User: Which surface of this DUF6869 domain-containing protein, from Planctomycetia, does the starting minibinder cover?

Target: MNFTSQPEDQWRFILAAVAQAASDAELTHIAGGPVEHLLGHHRASRIDHVELNAAANPKFARMLSSVCKHMMSDDVWARVQALQARSDGSPAAEASR

Starting binder: MSRRSEEVLRRAEREADRIAEDLIRKYSDLDDKEFIRAVVLSIRELLRRFLERFRDEVREVMGIDDPDEIYRILADVFWSVMSKRILEAL

This is the structural model for those sequences.
């Protein structure tokens, strides 16, 4: 059977797609499609790669602002939310009084 | 898992492969940069149609009732095939 997940190919596609994206719509498609699938299916083994690239690549970090919780573990989702907070400059003081 | 269940997944794999071939052919005149962007803009709708094509078969033949599990199975087939074929075309 050849339907075993191929996360390395999906990861390479994600990186190429972010590099070539020229609009927020493209970034949203990447976030909501292959990135959410990668993190929901391959969980903790791929979140480290996401964190490293968000730190090194502002465009990748911007793409992450469009990722939603979809089939992710609570641990993976919390780490994604932390990256989103750093990337969008969210006013944490406003969220809590 | 039965041989019928394996045949459902094999057909899904072949359909995902056909979708990739159609994208590559449709955008064969674009350079790699423009090709990737065109694929990105097309891929969400293609996944939606792929899921609609196979979800009832997965439910009925494979005996899986959980819609999230059906999605996970089919999306894994779709992304595994699509990612490989698109990268090979670059």
């Amino acid at each position: 059977m050849n339907f075993t997940s191929q996360p390395e190919d999906q990861w390479r596609f994600i990186l190429a797609a972010v590099a070539q994206a020229a609009s927020d719509a493209e970034l949203t498609h990447i976030a909501g499609g292959p990135v959410e699938h990668l993190l929901g299916h391959h969980r903790a083994s791929r979140i480290d790669h996401v964190e490293l690239n968000a730190a090194a690549n502002p465009k990748f970090a911007r793409m992450l602002s469009s990722v939603c919780k979809h089939m992710m573990s609570d641990d993976v989702w919390a780490r994604v939310q932390a990256l989103q907070a750093r990337s969008d400059g969210s006013p944490a003081a406003e969220a809590s009084r | 898992m039965s041989r019928r269940s394996e045949e459902v997944l094999r057909r899904a794999e072949r359909e995902a492969d056909r979708i990739a071939e159609d994208l590559i052919r449709k955008y064969s005149d674009l350079d790699d940069k423009e090709f990737i962007r065109a694929v990105v803009l097309s891929i969400r709708e293609l996944l939606r149609r792929f899921l609609e094509r196979f979800r009832d078969e997965v439910r009925e033949v494979m005996g899986i009732d959980d819609p999230d599990e059906i999605y996970r199975i089919l999306a894994d087939v779709f992304w595994s095939v699509m990612s490989k074929r698109i990268l090979e075309a670059l």

Reply: It covers a mostly helical face, from the target's Asp9 to His41, plus nearby loops. The binder's second helix lies across target Phe13, Gln20 and Glu26, while its third reaches Gln10, His37 and Met71. Every structure here, and every gain, loss or tie, is a computational estimate, not a measurement. Each trial makes swaps in the reference, the best binder so far.

User: What does L41H+D68M do? Binder Leu41 rests against target Glu26, and Asp68 grazes target Met71.

Reply: Predicted binding is about unchanged, so the reference stays. His41 on the binder hydrogen-bonds to target Glu26, and Met68 settles against target Met71, with no evident net benefit.

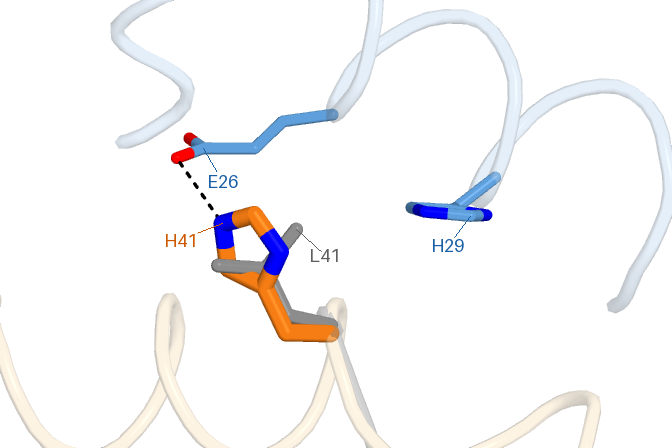
L41H beside target Glu26 and His29, with the old side chain gray, the new one orange and target residues blue. The close-ups each come from a single predicted structure, whose polar contacts are dashed; the text follows the consensus of the predictions, so the two can differ.

User: And E6L+R44H+Y71W? Binder Glu6 has no lasting contact, Arg44 meets target His29, and Tyr71 meets target His70 and Met71.

Reply: The prediction is a tie, and nothing is kept. His44 hydrogen-bonds to the target backbone at His29 and Gly33, Trp71 adds target His37, and Leu6 skims the target's N-terminus. Extra contacts need not pay off.

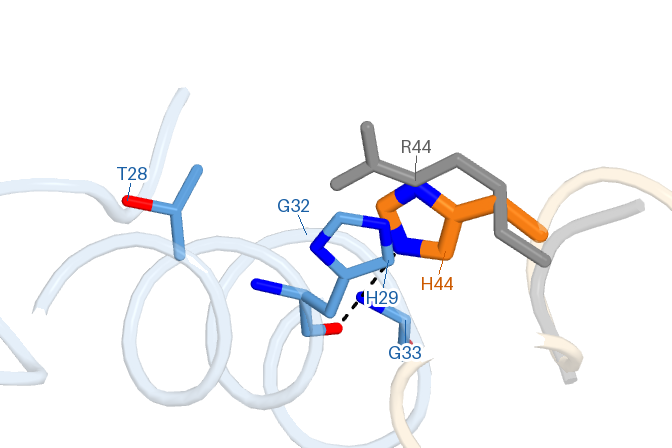
R44H near target His29, Gly32 and Gly33.

User: What about E6F+W79N+S80Q? Besides Glu6, it replaces binder Trp79, which spans target Gln10, Phe13, Gly33, Pro34 and His37, and Ser80, beside target Gln6.

Reply: This set is predicted to weaken binding and is dropped. Asn79 retains only target Gln10 and His37, Gln80 hydrogen-bonds to that glutamine, and Phe6 finds no partner. Losing the broad aromatic surface is the likely cost.

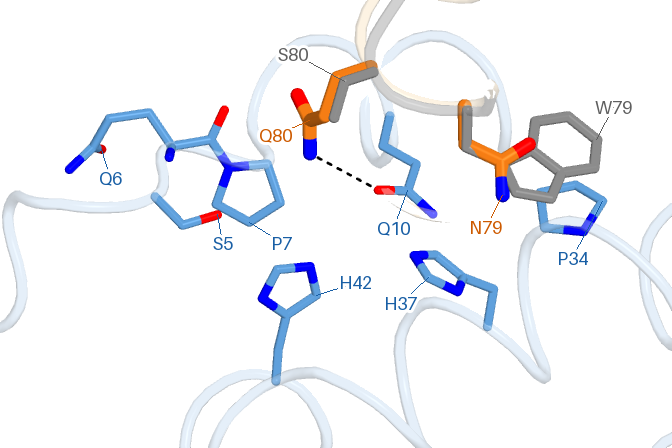
W79N+S80Q near target Gln6, Gln10, Pro34 and His37.

User: How does R44H+Y71S+V77L fare? Binder Arg44 and Tyr71 sit as before, and Val77 brushes target Phe3.

Reply: Modelled binding holds level, leaving the reference in place. His44 again bonds to the backbone of target His29, while Ser71 and Leu77 lose touch with the target. Since tryptophan and serine both appear in ties, binder position 71 seems tolerant.

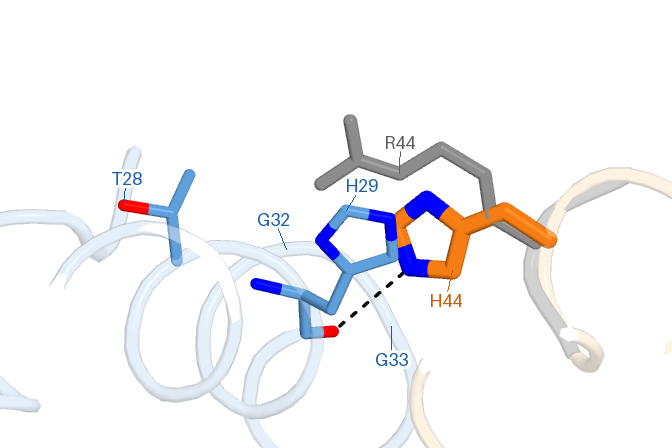
R44H alongside target Thr28, His29 and Gly33.

User: What happens with A75D+W79F? Binder Ala75 just reaches target His37, next to Trp79's broad footprint.

Reply: The pair is predicted to weaken binding and is discarded. Asp75 hydrogen-bonds to target His37, while Phe79 keeps target Gly33, Pro34 and His37 but loses Gln10 and Phe13. The smaller ring could be responsible, or a new carboxylate next to binder Asp76.

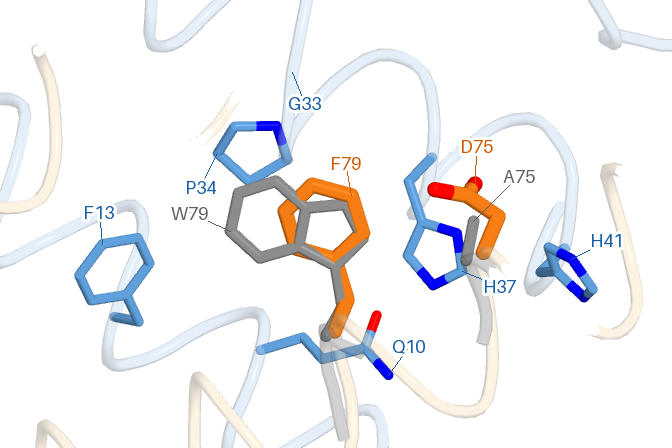
A75D+W79F near target Gln10, Pro34 and His37.

User: And E6D+E13Q+K33W? Binder Glu6 is free, Glu13 grazes target Phe3, and Lys33 leans on target Gln20.

Reply: These swaps are predicted to weaken binding sharply, so they go. Asp6 remains free, Gln13 rests on target Phe3, and Trp33 still meets target Gln20. The contacts don't explain the drop.

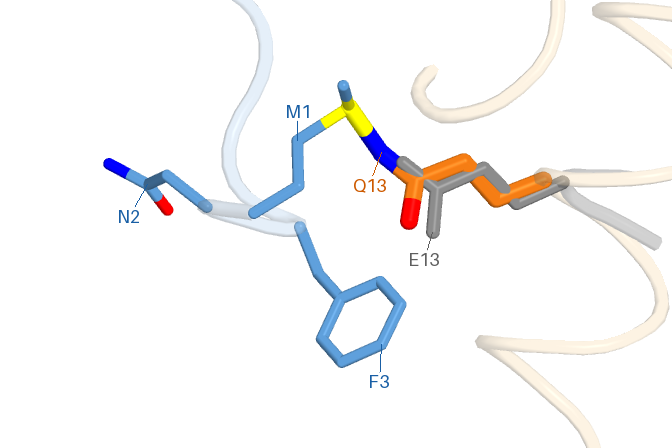
E13Q near target Met1, Asn2 and Phe3.

User: What of W79Q+S83L? It replaces binder Trp79 along with Ser83, which adjoins target Asp9 and Gln10.

Reply: It is predicted to weaken binding greatly and is set aside. Of the tryptophan's partners, Gln79 keeps only target His37, and Leu83 trades target Asp9 for Phe13. A flexible amide probably cannot replace a ring over the target's glycine and proline.

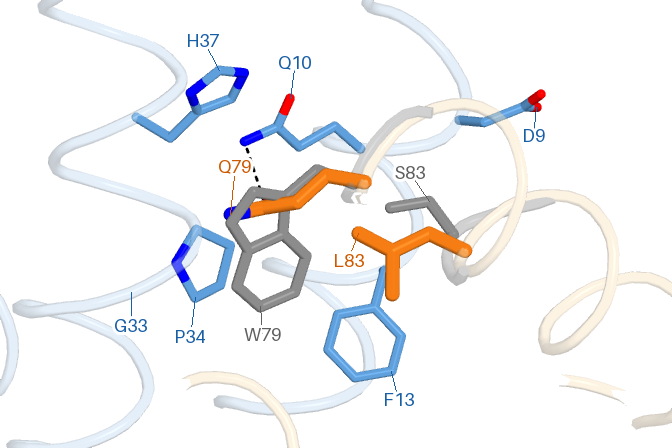
W79Q+S83L near target Asp9, Phe13, Pro34 and His37.

User: How about V39Y+L87K? Binder Val39 touches target Phe13, and Leu87 lies along target Asp9 and Arg12.

Reply: The two are predicted to weaken binding, and neither is kept. Tyr39 still meets target Phe13. Lys87 forms a salt bridge with target Asp9 but also approaches the positive Arg12, so repulsion may offset the attraction.

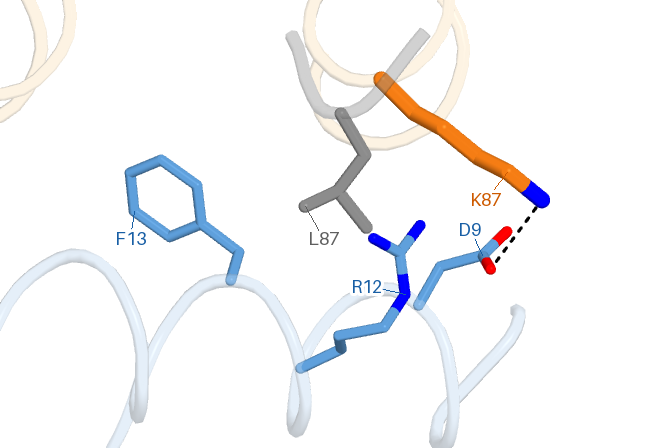
L87K near target Asp9, Arg12 and Phe13.

User: And E13R+V40L+K84R? Binder Val40 sits against target Glu26 and Ile30, while Glu13 and Lys84 skim target Phe3 and Asp9, respectively.

Reply: The reference stands, as this trial is predicted to weaken binding. Arg13 loses its contact and Arg84 stays marginal. Leu40 exchanges target Glu26 for Phe13, and binder Arg37, Val39 and Leu41 each lose a partner, suggesting that the extra bulk displaces the helix.

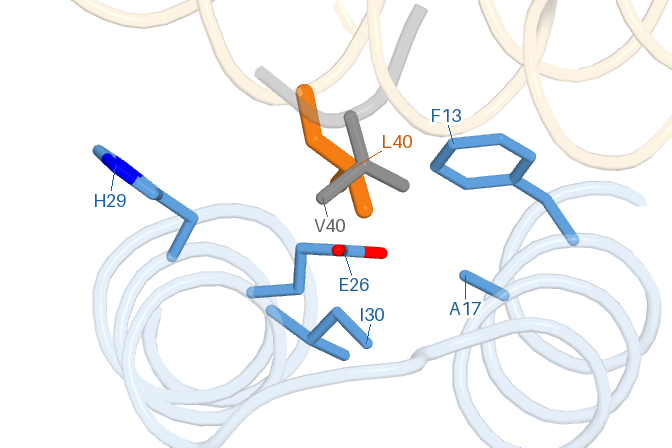
V40L among target Phe13, Glu26 and Ile30.

User: What does K33E+W79F give? Binder Lys33 contacts target Gln20, and Trp79 covers the patch around target Pro34.

Reply: This pair is predicted to strengthen binding and becomes the reference. Glu33 stays against target Gln20. Phe79 covers target Gln10, Gly33, Pro34 and His37, while binder Ile43 picks up target Phe13. Either swap could supply the gain, but phenylalanine is evidently workable, which casts suspicion on A75D in the earlier pairing.

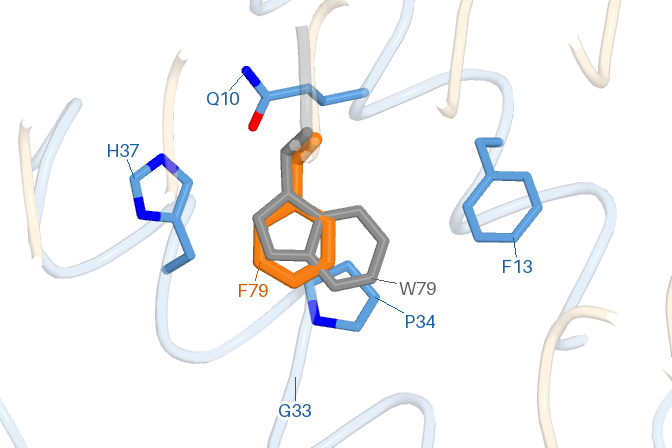
W79F near target Gln10, Gly33, Pro34 and His37.

User: From there, what about R72Q+L87T? Binder Arg72 lies against target His41 and Met71, and Leu87 against target Asp9, Arg12 and now Phe13.

Reply: They are predicted to weaken binding substantially and are dropped. Gln72 loses target His41, Thr87 loses target Asp9, and binder Asp76 gives up a hydrogen bond to target His42. Loosening both ends of the third helix's interface may be the cause.

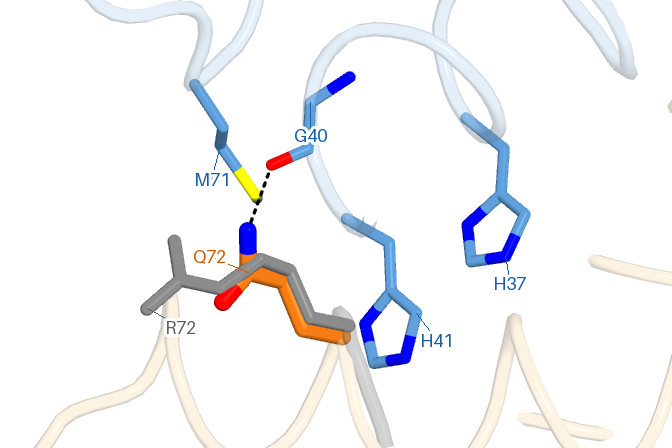
R72Q near target His37, His41 and Met71.

User: And L9I+E13Q+R37D? Binder Leu9 has no regular partner, Glu13 now rests on target Phe3, and Arg37 touches target Gln20 and forms a salt bridge with Glu26.

Reply: This combination is predicted to weaken binding, so the reference remains. Ile9 reaches target Phe3 as Gln13 eases away. Asp37 puts a negative charge beside target Glu26, and turning attraction into repulsion is the likeliest explanation.

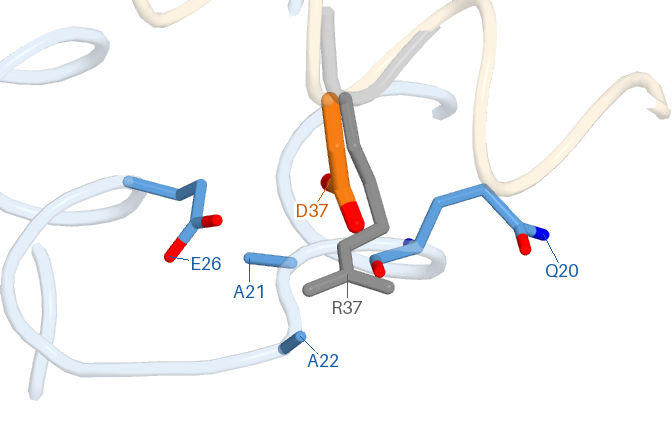
R37D near target Gln20 and Glu26.

User: How does D76N+F79L do? Binder Asp76 hydrogen-bonds to target Ser5, Gln10, His37 and His42, and Phe79 covers the neighboring patch.

Reply: Also discarded, it is predicted to weaken binding. Asn76 keeps only the bonds to target Gln10 and His37, and Leu79 loses target Gly33 and Pro34. Both losses plausibly matter, since a carboxylate accepts hydrogen bonds better than an amide and a flat ring offers more surface.

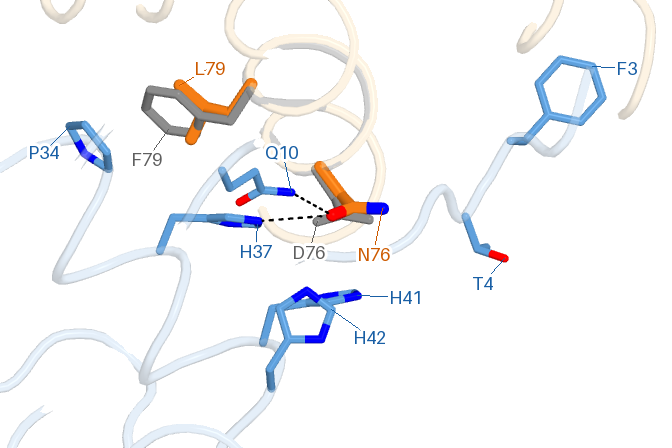
D76N+F79L near target Gln10, Pro34, His37 and His42.

User: What about V39A+R44K? Binder Val39 meets target Phe13, and Arg44 now spans target His29, Gly32 and Gly33.

Reply: Computed binding hardly moves, and the reference is retained. Ala39 no longer reaches the target, and Lys44 only brushes target His29, so the original contacts appear dispensable.

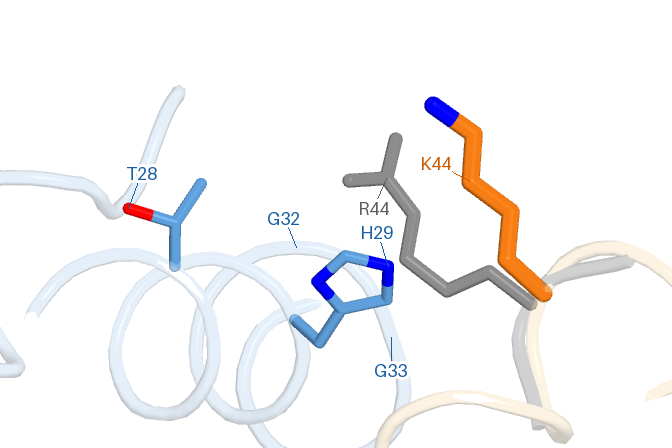
R44K near target His29, Gly32 and Gly33.

User: And V40F+R72L+D76T? Binder Val40 nestles among target Ala17, Glu26 and Ile30, Arg72 meets target His41 and Met71, and Asp76 holds its hydrogen-bond network.

Reply: This trial is predicted to weaken binding severely and is not kept. The binder cannot be placed reliably, so its contacts are unknown. Crowding at position 40 and losing the carboxylate at 76 are plausible causes.

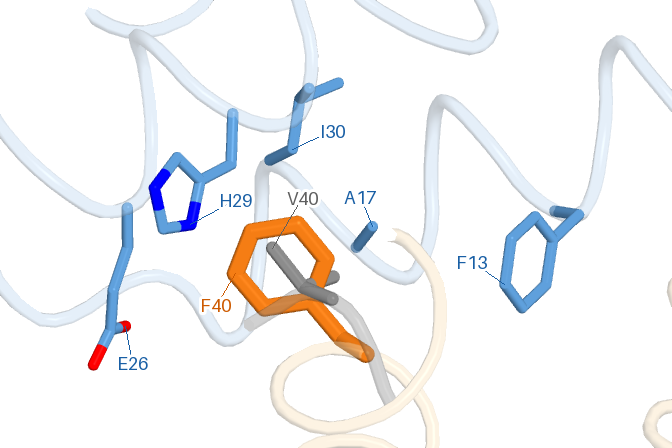
V40F near target Ala17, Glu26 and Ile30.

User: What does R72S+A75K+I86T do? Besides binder Arg72, it changes Ala75, against target His37, and Ile86, against target Phe13.

Reply: Together they are predicted to strengthen binding, giving a new reference. Ser72 lets go of target Met71 but hydrogen-bonds to target His41, which Gln72 did not. Lys75 lies along target His37, and Thr86 keeps target Phe13. The new bond may help, though no swap is tested alone.

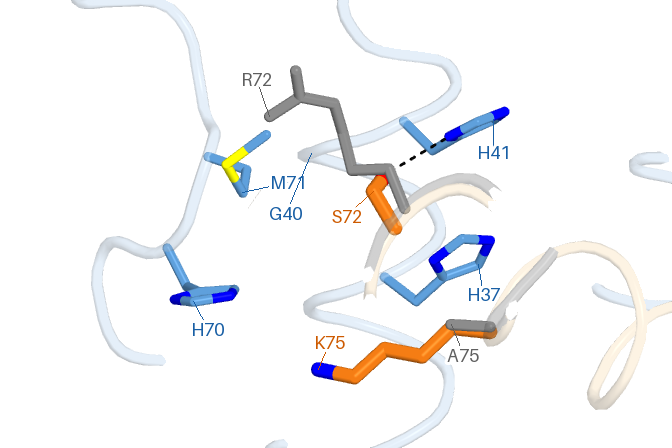
R72S+A75K near target His37, His41 and Met71.

User: Which design is best overall, and what does this target want?

Reply: The best carries K33E+R72S+A75K+W79F+I86T. It is predicted to bind far more strongly than the start, with a confidently modelled interface.

Final binder: MSRRSEEVLRRAEREADRIAEDLIRKYSDLDDEEFIRAVVLSIRELLRRFLERFRDEVREVMGIDDPDEIYSILKDVFFSVMSKRTLEAL

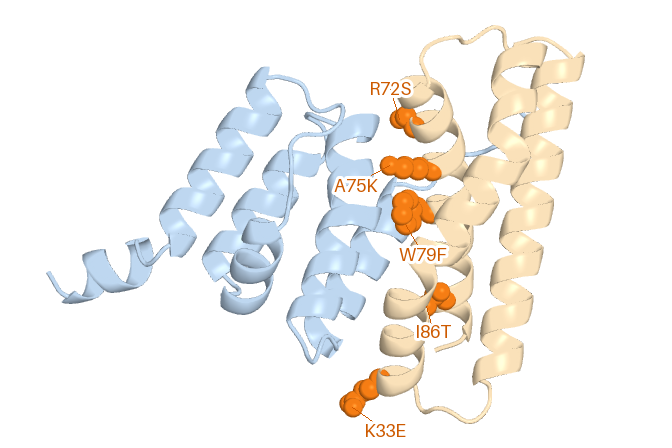
The final complex, with the target pale blue, the binder pale orange and side chains that differ from the start as orange spheres.

Because the swaps come in groups, single-position preferences are inferences. On the binder's third helix, the predictions favor an aromatic ring at 79 over target Gly33 and Pro34, aspartate at 76 bonding to target Ser5, Gln10, His37 and His42, and leucine at 87 along target Asp9 and Arg12. Serine at 72 and lysine at 75 appear to suit the target's histidines.

On the second helix, they favor arginine at 37 opposite target Glu26, a compact valine at 40 against target Ile30, and Glu33 and Ile36 beside target Gln20. Binder positions 44 and 71 look forgiving.

They disfavor non-aromatic residues at binder position 79, extra bulk at 40, aspartate at 75, and like charges near target Glu26 or Arg12.